# Reading a minibinder interface on a DUF72 protein

The target is a bacterial DUF72 domain-containing protein: MLGSERRSPVTIHVGTSGWSYSGWKGRFYPPELPSRNWLPYFAQHFTTVEINMTFYRFPQPATLRGWLAKTPPNFKFTLKANRRITHLKKLKDVAHDVRYFYILAANLKDKLGCILFQLPPSLAIDLELLDNFLDTLSSQFQNVIEFRHQSWYTPEVYQRLQLHQVAFCNVSSKKVPPTSLVTARASYFRFHGLTGGYRYSYPEEELRQWAEEIKKAQAEETYVYFNNDYKAFAVYNAQTIKKLITD

The starting design is a 65-residue minibinder: DRDEVLRGMFDQLIEEQDDFPSVEEGAEHFFNIYQEEADADPSYALTLEEFIQIMEDLLEEYLKQ

Predicted starting complex, target first:
Amino acid sequence: MLGSERRSPVTIHVGTSGWSYSGWKGRFYPPELPSRNWLPYFAQHFTTVEINMTFYRFPQPATLRGWLAKTPPNFKFTLKANRRITHLKKLKDVAHDVRYFYILAANLKDKLGCILFQLPPSLAIDLELLDNFLDTLSSQFQNVIEFRHQSWYTPEVYQRLQLHQVAFCNVSSKKVPPTSLVTARASYFRFHGLTGGYRYSYPEEELRQWAEEIKKAQAEETYVYFNNDYKAFAVYNAQTIKKLITD
Amino acid sequence: DRDEVLRGMFDQLIEEQDDFPSVEEGAEHFFNIYQEEADADPSYALTLEEFIQIMEDLLEEYLKQ
Repeated sequence: MLGSERRSPVTIHVGTSGWSYSGWKGRFYPPELPSRNWLPYFAQHFTTVEINMTFYRFPQPATLRGWLAKTPPNFKFTLKANRRITHLKKLKDVAHDVRYFYILAANLKDKLGCILFQLPPSLAIDLELLDNFLDTLSSQFQNVIEFRHQSWYTPEVYQRLQLHQVAFCNVSSKKVPPTSLVTARASYFRFHGLTGGYRYSYPEEELRQWAEEIKKAQAEETYVYFNNDYKAFAVYNAQTIKKLITD
Repeated sequence: DRDEVLRGMFDQLIEEQDDFPSVEEGAEHFFNIYQEEADADPSYALTLEEFIQIMEDLLEEYLKQ
């Protein structure tokens, strides 16, 4: 291997967690735009969205087909895995649930981005549980795990994710340390807000630092989602970081 | 099942309660997520006021335990 080997082109997708926020009317969505047209409008400005409703209800094929019809061919939908997998069963004995979720998610075909498995904050490190869960995942999907207990932030976890080609979800929040780890072909970043959580607006200098970390990571694909939805801060911050990444 | 969705959203509201100054503001956040499904499935339709009332009713039930 030569020390100057050229990397493949990288793709960075920037979007928000959800799109359907009434508080964005008059801030991002034109005041006269009907809400049924918000998704096509959103897709003119962003290449991806993270769907959180699937956490509460398994994806419905008719709903997914509707989203396909309203978005351009290159648009990506990331789906948050259902709470039955992560919060009710807490990763134990979930192989059937995972396969069922994959079958439904596959309706998005080439518009499917990642599958996000967000763990509850009460679930502390358990390496055997993690190994068993990772064995249930299919490499045909871009799997992502978000840990919310700090005990998981250790090399033994990162190594396991890397071996299974599962992305470690890097977060900006008050609750866990910031990271910029790349454990899979895809890398994944969620911005939950700092002081005030969903009401936090990221200063440009903070976004500039994150933009540098994202560019430095150089994963083949990178997904970036802003969850600080109050007053369209997520949209403004997503637009800002997108500009900083492409500068 | 709509009721199962609403209970799941209440569970998350309680889990994330430190992120909101009130149950009402928390409910508003989760209502926006709920609207993703309500836009696609009219059987899920609720007004924000109805949604907040459901969350407050669930909170009252929760606090009795």

The target site combines nonpolar and aromatic side chains on helices (M53, F55, Y56) with loop residues such as W19, Y21, P121 and Y198. Its charged residues include R57, R83, R148, R199 and D229. The binder faces this surface mainly with its first two helices. All structures and binding outcomes here are computed, and none has been tested by experiment.

## Round 1: Q12Y and E16L

Problem: In binder helix 1, Q12 rests against target F55 and Y56, while E16 forms a salt bridge with target R148 and a hydrogen bond with Y198. Do Q12Y and E16L together help or hurt?

Solution: They hurt predicted binding badly, so the start remains the running best. Y12 keeps the packing and adds a hydrogen bond to target Q118. L16 touches target Y198 but makes neither polar contact, and binder E36 loses target M53. Losing the charge pair may be costly, though the two mutations cannot be judged separately.

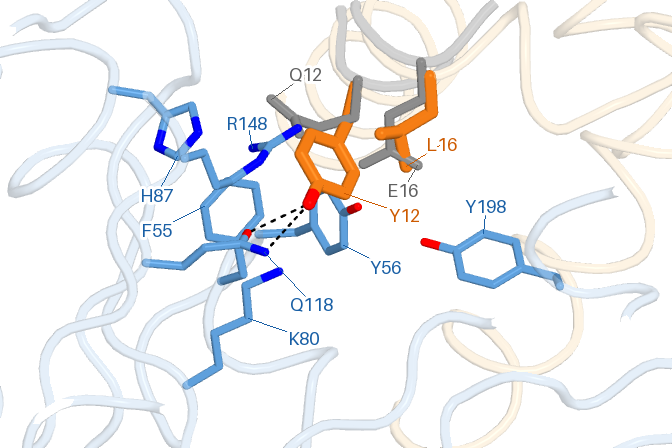
Q12Y and E16L near target F55, Y56, Q118, R148 and Y198, with old side chains gray, new ones orange and target residues blue. Each close-up shows one of several predicted models, with close polar atoms joined by dashes; a bond that most other predictions lack is treated as absent in the text.

## Round 2: Y34F and E37I

Problem: In binder helix 2, Y34 grazes target M53, while E37 lies against target M53 and R57, pairing with the arginine's charge. Is the Y34F and E37I variant an improvement over the running best?

Solution: Yes, a predicted improvement, and both mutations carry forward. F34 makes no lasting target contact, and I37 keeps both neighbors without the salt bridge. Binder D41 now leans on target R57, while binder V5 leaves target M53. Isoleucine may suit the methionine and the arginine's hydrocarbon stem, but either mutation could be responsible.

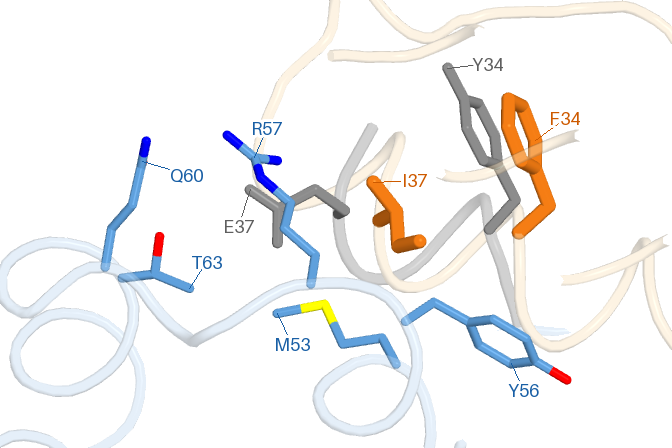
Y34F and E37I near target M53, Y56 and R57.

## Round 3: Q12W and E25Y

Problem: Binder Q12 touches target F55 and Y56, and E25 in binder helix 2 forms a salt bridge with target R199. What happens to binding with Q12W and E25Y?

Solution: It likely goes down, and neither mutation is kept. W12 shifts to target H87, P121 and R148. Y25 lies against target R199 and hydrogen-bonds to the G196 backbone. Binder N32 and Q35 gain contacts with target D229 and S22, respectively. These additions may not repay the lost aromatic neighbors and salt bridge.

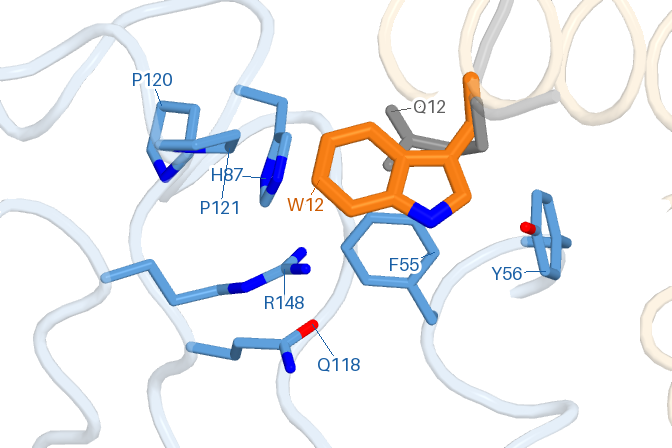
Q12W among target F55, Y56, H87, P121 and R148.

## Round 4: A40G

Problem: A40, at the end of binder helix 2, touches target T63. Does A40G help or hurt?

Solution: Neither, by prediction, so A40 stays. Glycine has no steady target contact, and binder D41 stops packing against target R57, suggesting that both lost contacts are minor.

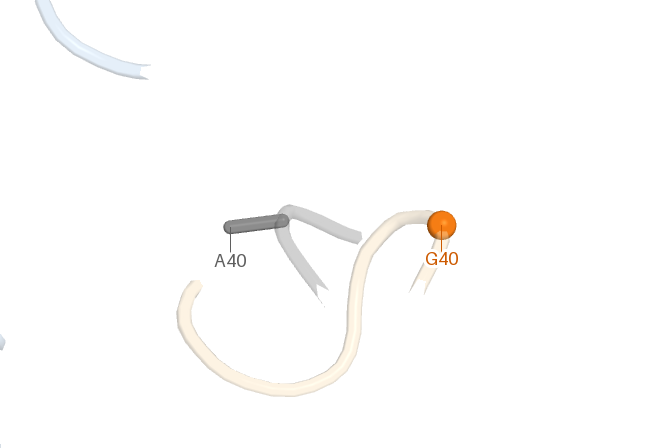
A40G, with the old binder laid onto the new pose and no target residue close enough to draw.

## Round 5: E15A

Problem: E15 in binder helix 1 sits against target P121. Is the E15A variant an improvement over the running best?

Solution: No, it is a predicted step backward, and E15 stays. Alanine makes no consistent target contact. It is probably too short, and it offers no charge to target R148, which pairs with the glutamate in the starting model.

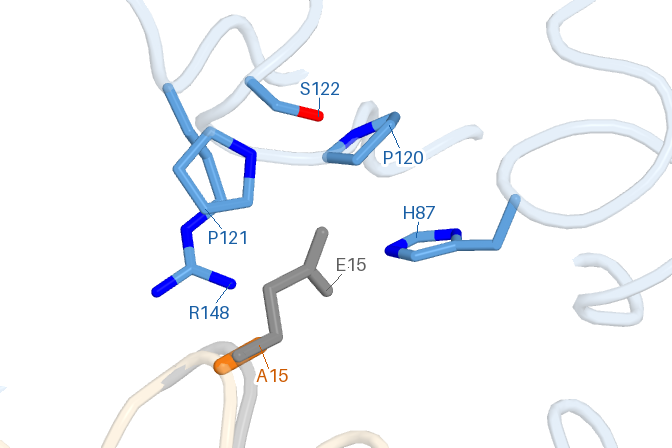
E15A near target P120, P121 and R148.

## Round 6: M9F

Problem: M9 in binder helix 1 rests on target Y56. What happens to binding in the M9F variant?

Solution: It likely goes up, and M9F joins the running best. F9 meets the same tyrosine, while binder V5 gains contact with target R57. A rigid aromatic ring may fit against the tyrosine better than flexible methionine does.

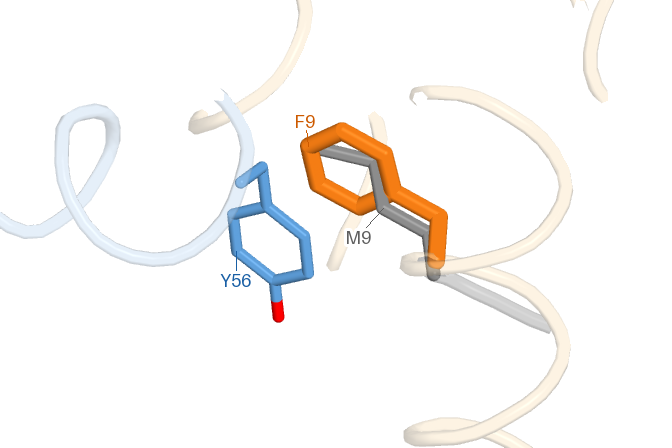
M9F beside target Y56.

## Round 7: E15F

Problem: In the running best, binder E15 now both touches target P121 and forms a salt bridge with R148. Does E15F help or hurt?

Solution: It hurts modeled binding severely and is dropped. F15 covers target P120 and P121 but cannot form the salt bridge. Among other shifts, binder E16 loses its hydrogen bond to target Y198, and binder I37 loses target R57. Packing against prolines appears a poor substitute for the charge pair.

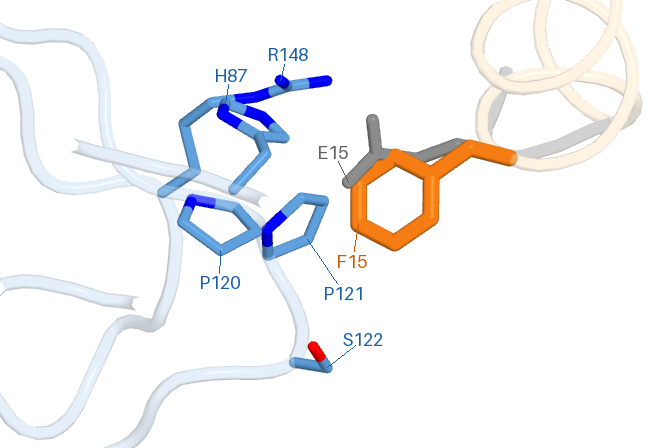
E15F near target P120, P121 and R148.

## Round 8: E15W

Problem: E15W puts a larger ring in place of the binder glutamate that meets target P121 and R148. Is this variant an improvement over the running best?

Solution: No, it is predicted to be a large step backward, so E15 remains. W15 finds no stable target contact, and target R57 loses its packing with binder I37 and its hydrogen bond with binder Y44. Added bulk may compound the loss of charge by unsettling the interface.

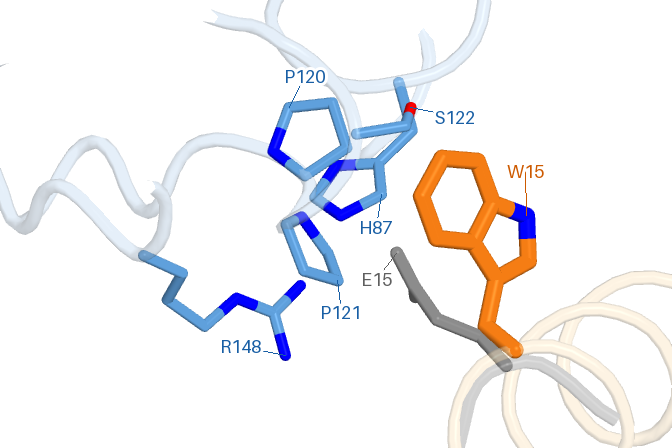
E15W near target H87, P121 and R148.

## Round 9: E36L

Problem: E36 in binder helix 2 lies against target S20 and M53. What happens to binding in the E36L variant?

Solution: It likely goes up, and E36L carries forward. L36 keeps both neighbors and adds target W19, although binder A40 loses target T63. Leucine plausibly suits the nonpolar tryptophan and methionine, and it avoids the cost of shielding an unpaired charge from water.

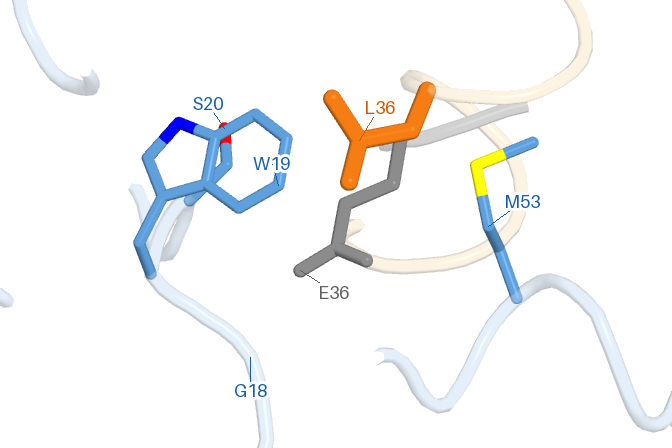
E36L beside target W19, S20 and M53.

## Round 10: N32M

Problem: N32 in binder helix 2 touches target Y21 and hydrogen-bonds to both the backbone and side chain of target S22. Does N32M help or hurt?

Solution: It hurts predicted binding, and N32 stays. M32 retains only the tyrosine contact, while binder D19 gains a salt bridge with target K175. The likely cost is the loss of the amide's hydrogen bonds.

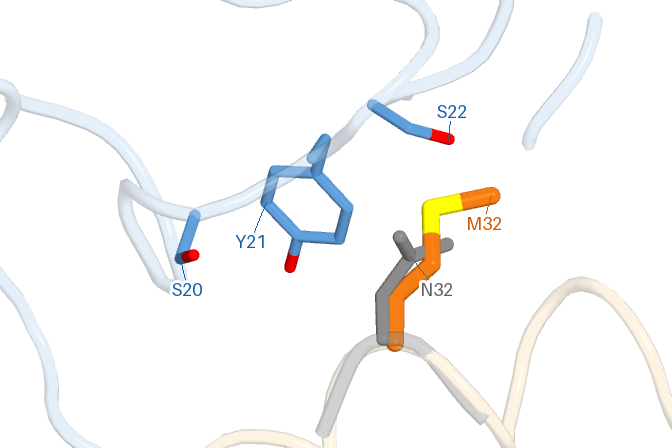
N32M beside target S20, Y21 and S22.

## Round 11: E15R

Problem: Binder E15 contacts target P121 and pairs with R148, and E15R reverses its charge. Is this variant an improvement over the running best?

Solution: No, predicted binding is far worse, and the running best stands. The variant cannot be placed reliably on the target, so its contacts are unknown. Repulsion from target R148 is plausible, consistent with alanine, phenylalanine and tryptophan also falling short of glutamate.

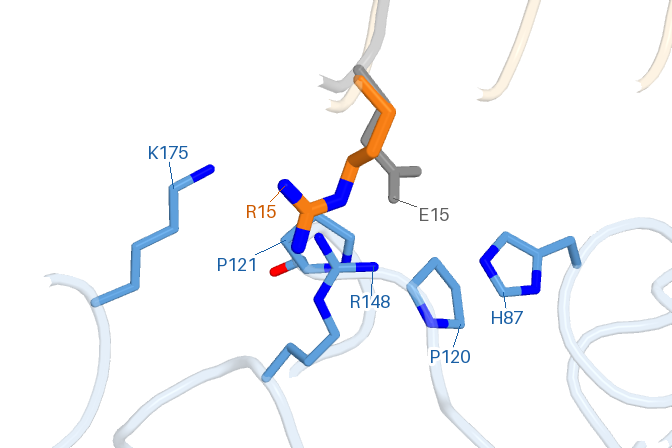
E15R laid onto the earlier design's pose, near target P121, R148 and K175.

## Round 12: E60A

Problem: E60 in binder helix 3 has no persistent target contact. What happens to binding in the E60A variant?

Solution: It likely stays put, and the mutation is not adopted. A60 does not engage the target either, which probably explains the indifference.

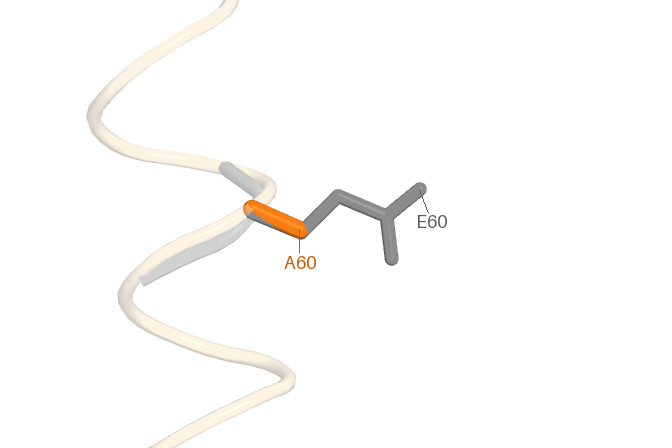
E60A, with no target residue close enough to draw.

## Round 13: H29L

Problem: H29 in binder helix 2 lies against target Y198 and hydrogen-bonds to D229. Does H29L help or hurt?

Solution: It is predicted to hurt greatly, so H29 stays. No trustworthy bound arrangement emerges from which to read contacts. Histidine may matter because it offers both a ring for the tyrosine and a hydrogen-bond donor for the aspartate, and leucine has neither.

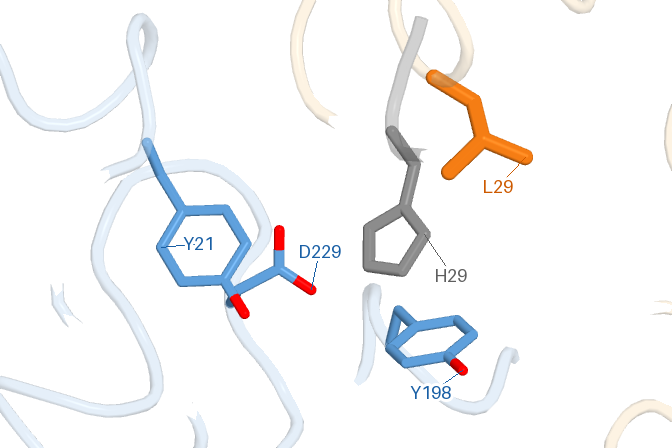
H29L laid onto the earlier design's pose, near target Y21, Y198 and D229.

## Round 14: N32W

Problem: Binder N32 rests on target Y21 and hydrogen-bonds to S22. Is the N32W variant an improvement over the running best?

Solution: No, it is a modeled step backward and is set aside. W32 touches both residues and hydrogen-bonds to the serine's side chain, but not its backbone. Methionine also loses that backbone bond, suggesting that the small amide fits this spot particularly well.

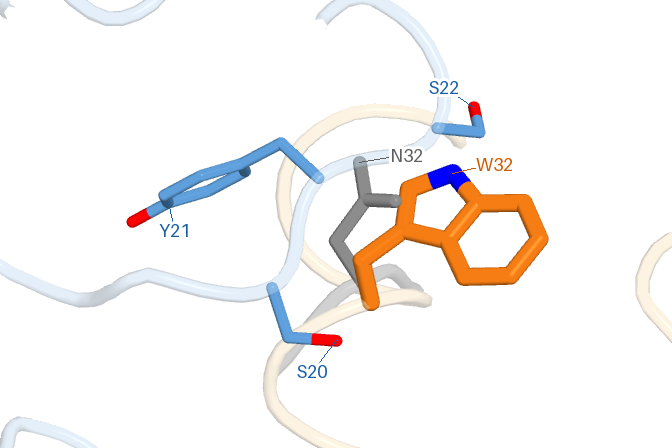
N32W beside target S20, Y21 and S22.

## Round 15: Y44F

Problem: Y44, in a binder loop, both leans on and hydrogen-bonds to target R57. What happens to binding in the Y44F variant?

Solution: It likely stays put, and Y44 is retained. F44 keeps the packing without the hydrogen bond, so the hydroxyl seems to contribute little.

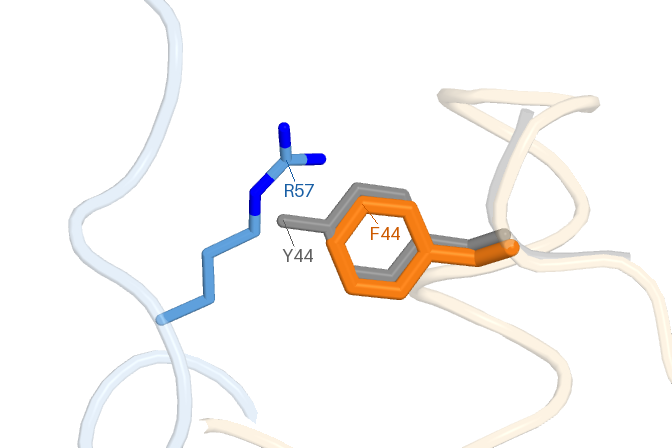
Y44F beside target R57.

## The overall best design

The best design carries M9F, Y34F, E36L and E37I. It is predicted to bind far better than the start, with a confidently modeled interface.

Its sequence is: DRDEVLRGFFDQLIEEQDDFPSVEEGAEHFFNIFQLIADADPSYALTLEEFIQIMEDLLEEYLKQ

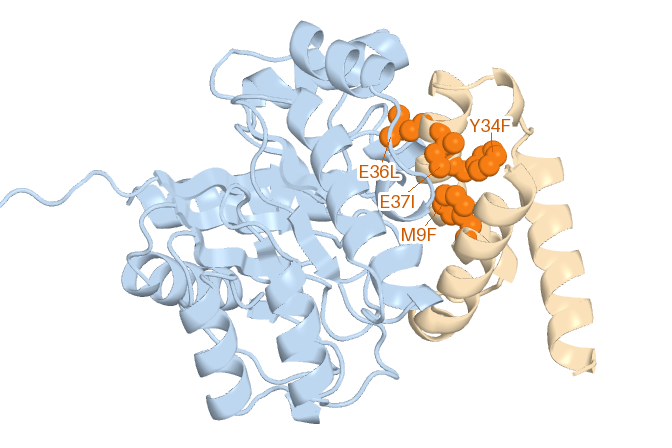
The final complex, with the target pale blue, the binder pale orange and side chains that differ from the start as orange spheres.

## What this target wants from a binder

The predictions favor nonpolar side chains across target W19, M53 and Y56: phenylalanine at binder position 9 and leucine at 36, alongside binder I33 and I37. I33 is never varied, and the support for I37 is shared with F34.

Elsewhere they favor specific polar partners: glutamate at binder position 15 for target R148, histidine at 29 for target Y198 and D229, and asparagine at 32 for target Y21 and S22. Keeping binder Q12, E16 and E25 also looks prudent, though that evidence comes only from paired mutations. The binder's A40, E60 and Y44 hydroxyl appear to matter little.

The predictions most strongly disfavor aromatic bulk or positive charge at binder position 15 and leucine at 29. They also disfavor alanine at 15 and larger, more hydrophobic residues at 32.